Side-chain swaps in a minibinder against a Nitrospira DUF4258 protein

The target is a DUF4258 domain-containing protein from an unclassified Nitrospira, or possibly one domain of it.

Target sequence: MATSPIENIIYASPEKLREIYKKSQYPKLIREGKLTREILKDNELDAERLNETDFPSGTRTQTIIYYDFSNAELYVKVHQYVLPNGNIAGSGKPDPKVIVHNGIRYCFASPGSDLLQQT

Starting binder sequence: QTAKDRIAKYIQRKIKKVFKEAEEKKKEVRKKKKGKEAEREAEKIQHAANREIGALFREMKRLSDLVDQ

Computed backbone of the complex, before any changes:
């Protein structure tokens, strides 16, 4: 069965997703508390993961969705590492993994993934 | 209103389930396979999950439209 055009998935690199996120209204809507926030994952990193990174003990990995039930065109899923001091690691900003923008669902794909050939 | 709140909770539960199942499947693949093969399989699982979540948002809109009738 054919899907509507607004449900097409485009896979995008991390850099493309960050650019879309930054230019979108999502940072402002999230900052203003205008989107429903749901934590899908929130775990302290185990020793194996700490050994693979430079993160301090007590760092948490989080996956969070933000959406508006009244407007299905507003959806973003982000991932972040939260340091023991409460700050977001790295750039200090969440990493978008899924963004709905102008009716298109942009989804993360690893650099070099065959999924990026669809752009 | 209460009907839209019930739809939201229903959709949220299904999204969480899709997410959890996909994460579990990816974890199992990475335990059994290595390198490129493991990552290719994990991407297929994630692609299926992305499609399911897209369908859930379509269902949310459909149910919301029915309430507005």
């Amino acid at each position: 069965m054919a899907t509507s055009p607004i449900e097409n998935i485009i896979y995008a690199s991390p850099e493309k997703l960050r650019e879309i996120y930054k230019k979108s209204q999502y940072p402002k809507l999230i900052r203003e508390g205008k989107l429903t926030r749901e934590i899908l994952k929130d775990n302290e990193l185990d020793a194996e993961r700490l050994n693979e990174t430079d993160f301090p003990s007590g760092t948490r990995t989080q996956t969070i969705i933000y959406y508006d039930f009244s407007n299905a065109e507003l959806y973003v899923k982000v991932h972040q590492y939260v340091l023991p001091n409460g700050n977001i690691a790295g750039s200090g900003k969440p990493d978008p993994k899924v963004i709905v923008h102008n009716g298109i669902r942009y989804c993360f794909a690893s650099p070099g993934s065959d999924l990026l050939q669809q752009t | 209103q209460t009907a839209k709140d019930r739809i939201a909770k229903y959709i949220q539960r299904k999204i969480k389930k899709v997410f959890k199942e996909a994460e579990e499947k990816k974890k199992e693949v990475r335990k059994k396979k290595k390198g490129k093969e493991a990552e290719r399989e994990a991407e297929k699982i994630q692609h299926a999950a992305n499609r399911e979540i897209g369908a859930l948002f379509r269902e949310m809109k459909r149910l919301s439209d029915l309430v507005d009738q």

However plausible they seem, all structures and binding effects described here are computed, and none has been measured.

Step 1. Phe57 to Leu, in the binder's second helix, is predicted to keep the affinity of the starting design, which remains the baseline (the best design so far). Leucine rests against the target's Tyr67 and Tyr75, just as phenylalanine does. This suggests that the site accepts a hydrophobic side chain without requiring an aromatic ring.

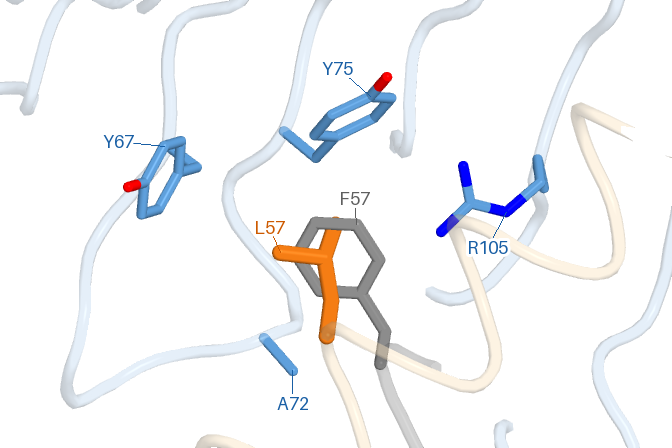
Binder Phe57 to Leu beside target Tyr67, Ala72 and Tyr75, with the old side chain gray, the new one orange and target residues blue. Dashes in these pictures mark polar contacts in a single prediction; the discussion ignores those that don't recur across predictions.

Step 2. Once binder Asn50 is changed to Lys, the modelled interaction weakens. Asparagine, on the second helix, hydrogen-bonds to target Tyr11 and lies against Cys107. The lysine variant cannot be placed on the target with confidence, so its contacts are unknown, but a longer side chain may fit poorly where a short polar one serves. The baseline stands.

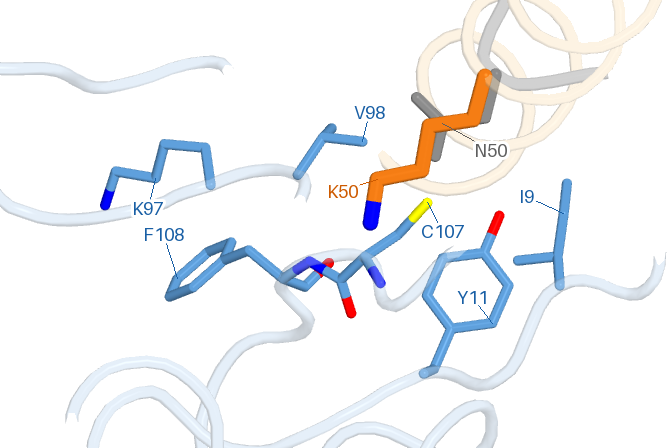
Asn50 to Lys, laid onto the baseline pose near target Tyr11, Val98 and Cys107.

Step 3. The sequence containing Ala8 to Phe, in the first helix, is expected to bind more loosely and is set aside. Alanine's methyl group touches target Phe69. Although aromatic rings often pair well, this variant has no reliable bound arrangement. Perhaps a rigid ring cannot turn aside to fit the available space.

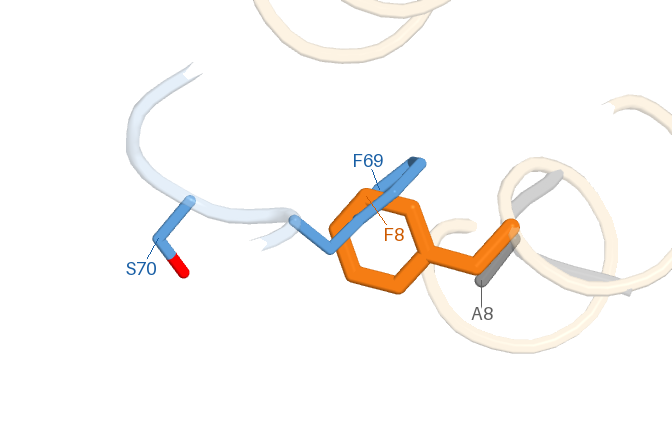
Ala8 to Phe, superimposed on the baseline pose beside target Phe69 and Ser70.

Step 4. With Glu43 to Leu and Phe57 to Tyr together, predicted binding moves downward from the baseline. In the second helix, Glu43 hydrogen-bonds to target Ser113 and touches Leu115, while Phe57 meets target Tyr67 and Tyr75. One swap removes a polar group, and the other adds one to a hydrophobic contact. The variant's placement is uncertain, and this step alone cannot assign the loss to either swap. Neither is kept.

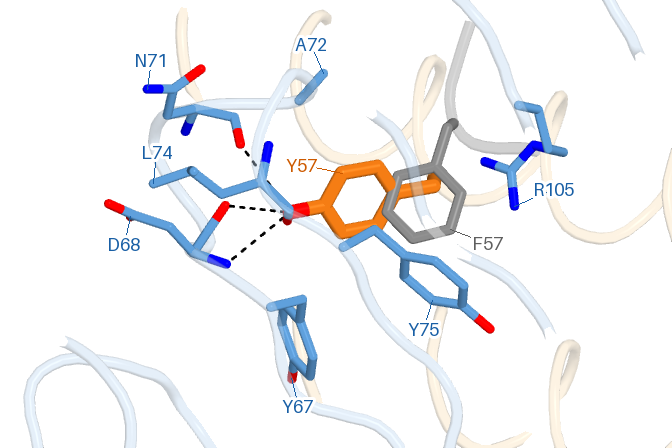
Phe57 to Tyr among target Tyr67, Asp68, Ala72 and Tyr75.

Step 5. The Glu43 to Gln variant is predicted to retain about the same affinity, leaving the baseline in place. Glutamine preserves the hydrogen bond to target Ser113 and adds one to Ser110, while giving up the contact with Leu115. Serine hydroxyls can pair with an amide or a carboxylate, so the negative charge appears dispensable here.

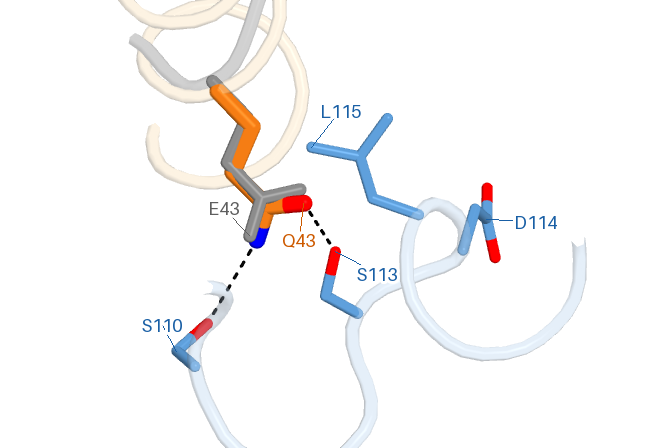
Glu43 to Gln near target Ser110, Ser113 and Leu115.

Step 6. Introducing Asn50 to Gln weakens the computed interaction, and the swap is dropped. Glutamine carries the same amide that asparagine offers to target Tyr11, but holds it one carbon farther out, and no dependable pose emerges. Since both lysine and neutral glutamine fare worse, length is a likelier explanation than charge alone.

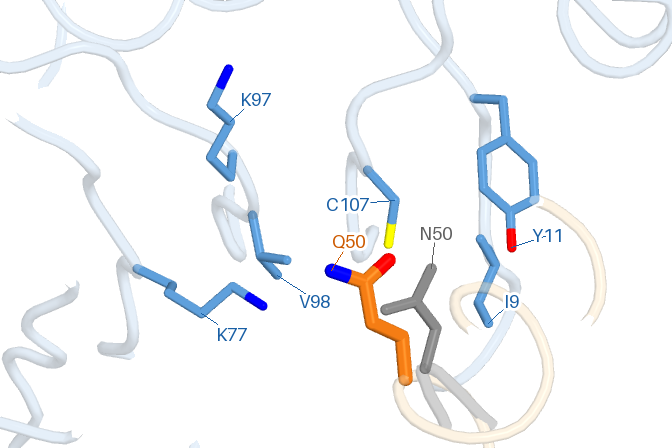
Asn50 to Gln, overlaid on the baseline pose near target Tyr11, Lys77 and Cys107.

Step 7. The sequence with Lys4 changed to Glu is predicted to hold the target less tightly, so lysine stays. Near the start of the binder's first helix, Lys4 lies against target Phe69. Glutamate is shorter and oppositely charged, and may make a poorer partner for an aromatic ring. With the variant's position unresolved, the contacts cannot confirm this.

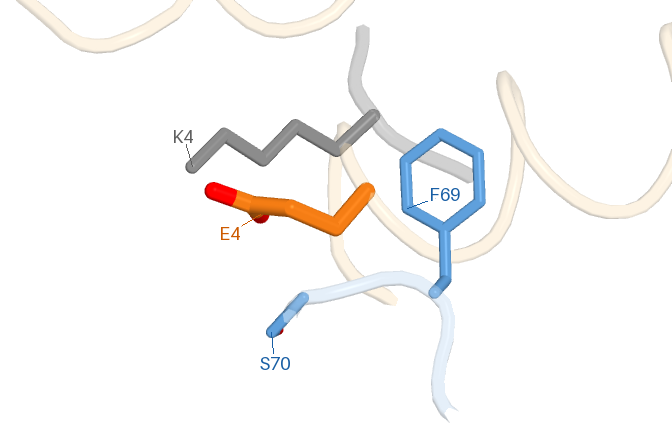
Lys4 to Glu, laid onto the baseline pose beside target Phe69 and Ser70.

Step 8. After Ala8 to Met, modelled binding moves neither up nor down to any clear degree, and the baseline is unchanged. Methionine maintains the contact with target Phe69, although binder Gln12 no longer rests against target Tyr67. Position 8 evidently has room for a larger side chain, perhaps provided that it can bend.

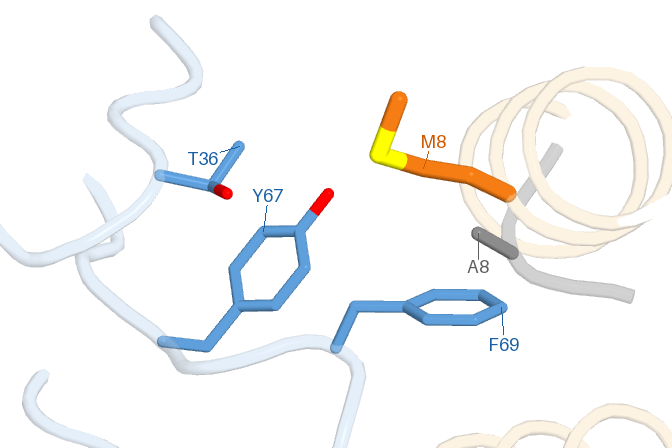
Ala8 to Met near target Thr36, Tyr67 and Phe69.

Step 9. The Ala8 to Arg variant is also expected to match the baseline, and does not replace it. Arginine reaches target Phe69. Elsewhere, binder Gln12 gains contact and a hydrogen bond with target Glu38, and binder Glu43 bonds to target Ser110. These additions bring no clear advantage, but the tolerance of arginine supports the idea that flexibility matters more than size at position 8.

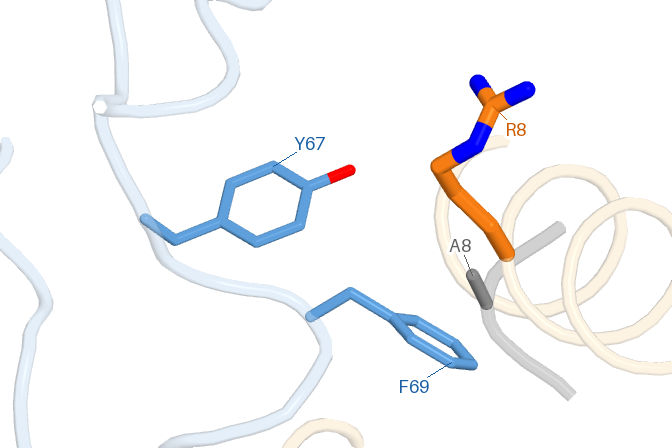
Ala8 to Arg beside target Tyr67 and Phe69.

Step 10. When Phe57 to Tyr is introduced alone, the predicted interaction weakens, and phenylalanine is retained. The only addition is a hydroxyl on the ring that meets target Tyr67 and Tyr75, yet the bound pose becomes uncertain. Given that leucine is tolerated, the hydroxyl may be crowded or buried without a partner. This swap could account for the loss in step 4, leaving the effect of Leu43 unknown.

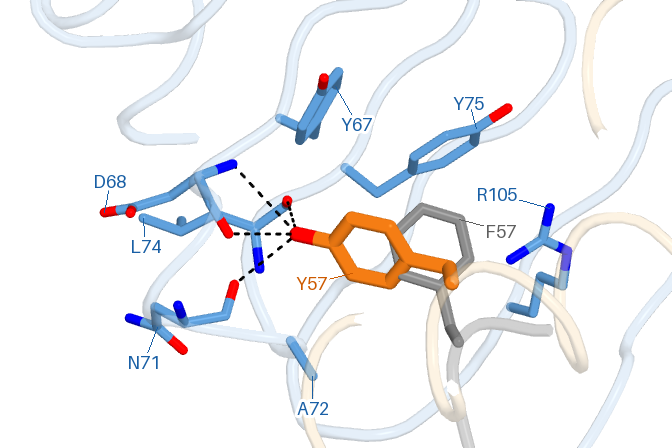
Phe57 to Tyr with target Tyr67, Asn71, Leu74 and Tyr75.

Step 11. The sequence containing Gln12 to Ile is predicted to bind far more tightly and becomes the new baseline. On the first helix, glutamine both touches and hydrogen-bonds to target Tyr67. Isoleucine surrenders that bond but nestles against Tyr67 and Glu38, while binder Lys61 gains contact with target Ala72. The likely lesson is that a fitting hydrophobic group can outweigh a hydrogen bond, because burying a polar group costs it its bonds to water.

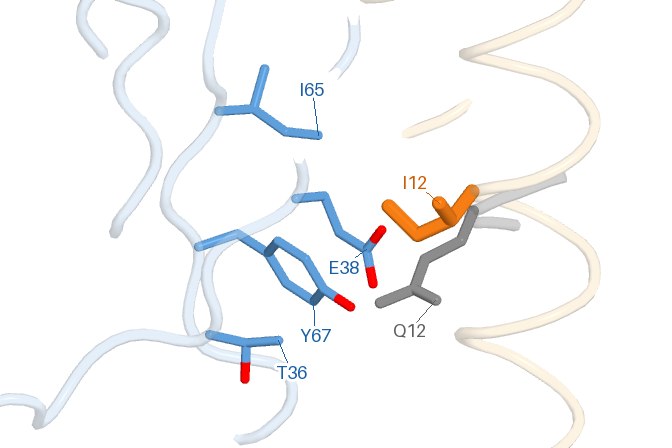
Gln12 to Ile among target Thr36, Glu38, Ile65 and Tyr67.

Step 12. Following Glu23 to Gln, computed binding stays roughly level, and the swap is not adopted. This first-helix residue only grazes target Lys41 in either form. Removing a negative charge near a lysine might seem costly, but so marginal a contact probably has little to lose.

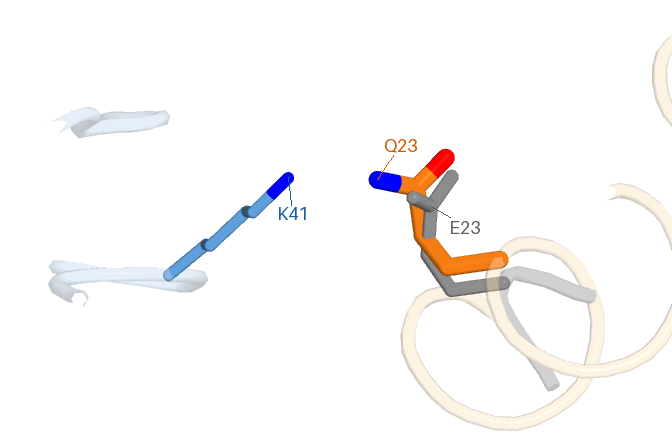
Glu23 to Gln beside target Lys41.

Step 13. The variant combining Gln46 to Met and Gly54 to Ala is predicted to gain affinity, and both second-helix swaps join Ile12 in the baseline. Met46, like the glutamine, only brushes target Lys77. Gly54 is barely within reach of target Glu7 and Arg105, whereas alanine settles against Arg105; alanine also generally stabilizes helices better than glycine. Binder Glu43 trades target Leu115 for Ala109 and hydrogen-bonds to the side chain and backbone of Ser110. Binder Asn50 and Lys61 lose touch with target Cys107 and Ala72, respectively. Neither swap is tested alone, so the credit belongs to the pair.

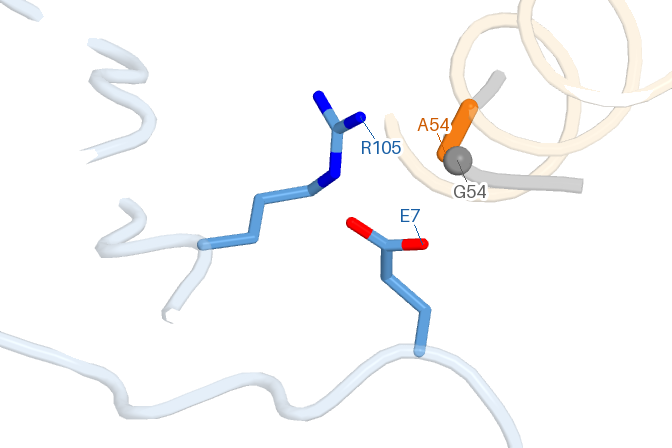
Gly54 to Ala near target Glu7 and Arg105.

Step 14. Once Lys16 becomes Glu, the modelled interaction weakens sharply, and the swap is rejected. Lysine, on the first helix, forms a salt bridge with target Glu38. Glutamate touches target Leu40 but puts a negative charge close to Glu38, and the binder shifts. Its Glu43 loses target Ala109 and Ser110, while its His47 and Asn50 gain hydrogen bonds to target Tyr11. Turning attraction into repulsion probably outweighs those gains.

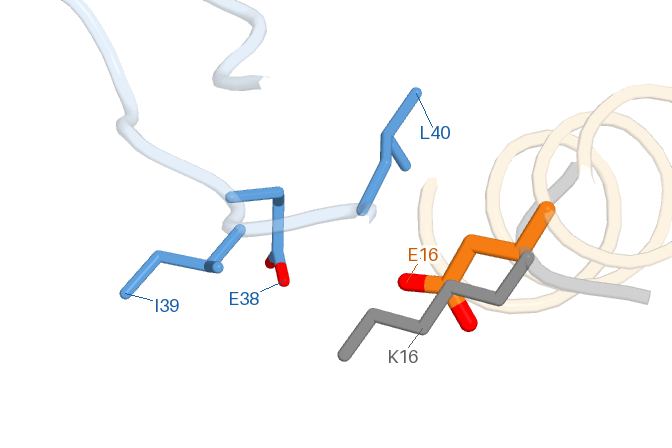
Lys16 to Glu beside target Glu38, Ile39 and Leu40.

Step 15. The sequence carrying Ile53 to Tyr and Ser64 to Met is expected to bind more loosely, so both second-helix swaps are discarded. Ile53 skims target Tyr75, and tyrosine instead skims Lys77 and Arg105. Met64 touches target Phe69, as serine already does. The binder moves, its Ile7 leaving target Phe69 and its Glu43 leaving target Ala109 and the Ser110 backbone, although contacts with target Tyr11 and Leu115 return. Added bulk may displace the helices, but neither swap can be singled out.

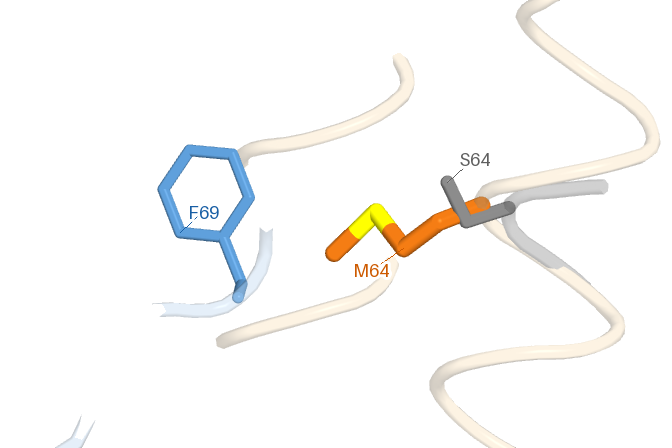
Ser64 to Met beside target Phe69.

Step 16. After Arg51 to Asp, predicted binding moves steeply upward, and this variant becomes the baseline. Arginine, on the second helix, makes only glancing contact with target Ile9 and Tyr11. Aspartate forms a salt bridge with target Arg105, and binder Phe57 gains contact with target Ala72. The benefit plausibly comes from replacing a poorly engaged positive charge with a negative one that complements the target.

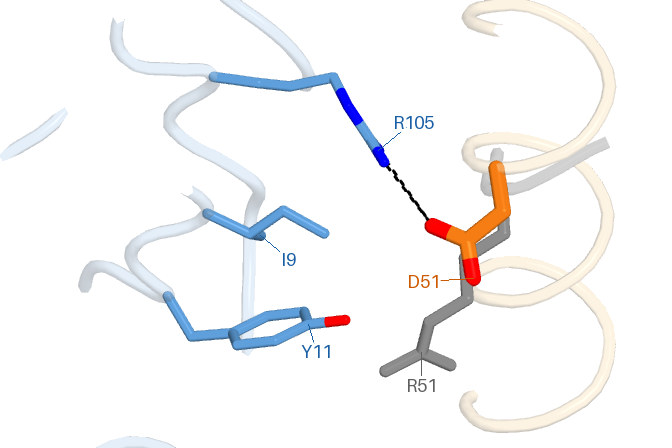
Arg51 to Asp among target Ile9, Tyr11 and Arg105.

Step 17. The Lys4 to Arg variant is predicted to keep about the same affinity, so the baseline holds. Arginine lies against target Phe69 as lysine does. Together with the glutamate result, this suggests that a long, positively charged side chain suits the position.

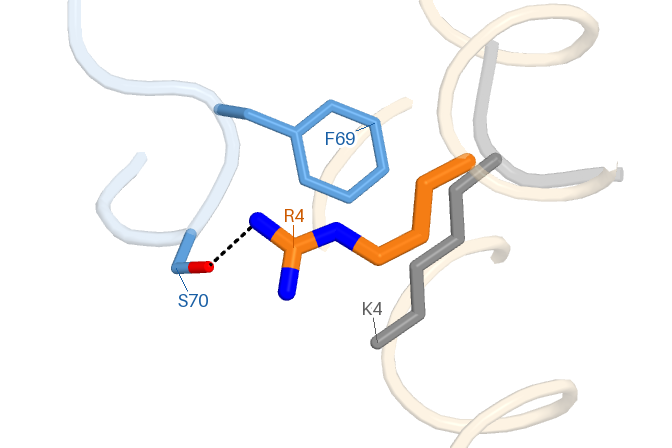
Lys4 to Arg beside target Phe69 and Ser70.

The best design overall is that of step 16, carrying Gln12 to Ile, Gln46 to Met, Arg51 to Asp and Gly54 to Ala. It is predicted to bind far better than the starting design, with a confidently modelled interface.

Final binder sequence: QTAKDRIAKYIIRKIKKVFKEAEEKKKEVRKKKKGKEAEREAEKIMHAANDEIAALFREMKRLSDLVDQ

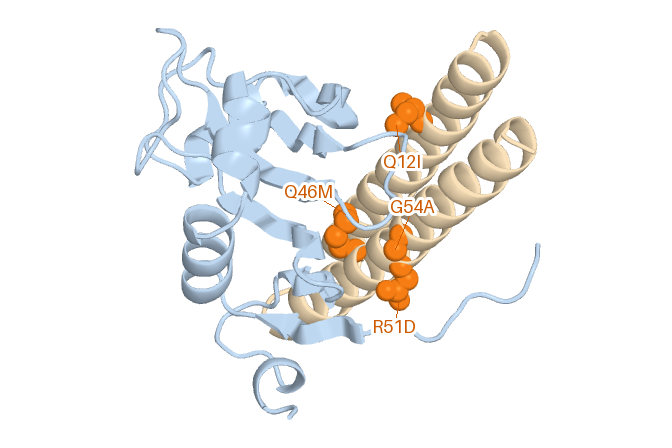
The whole final complex, with the target pale blue, the binder pale orange and side chains that differ from the start as orange spheres.

Against this target, the predictions favor hydrophobic packing flanked by matched charges. Binder positions 12 and 57 meet the target's Tyr67, with isoleucine preferred at 12 and phenylalanine at 57, where leucine also serves. Binder residues 4, 7, 8, 60 and 64 surround target Phe69, with lysine or arginine suited to 4 and a small or flexible residue to 8. Binder Ile15 and Phe19, both untested, cover target Leu40.

The charges best supported by the predictions are a positive one at binder 16, facing target Glu38, and a negative one at 51, facing target Arg105. The final model also pairs binder Glu23 with target Lys41, and binder Arg58 with target Glu7. Asparagine is favored at 50, where it now hydrogen-bonds to target Lys77 and touches Val98, and either glutamate or glutamine suits 43, near target Ser110. Met46 and Ala54 are supported only as a pair.

The predictions argue against glutamate at binder positions 4 and especially 16, phenylalanine at 8, lysine or glutamine at 50, tyrosine at 57, and the combination of Tyr53 with Met64.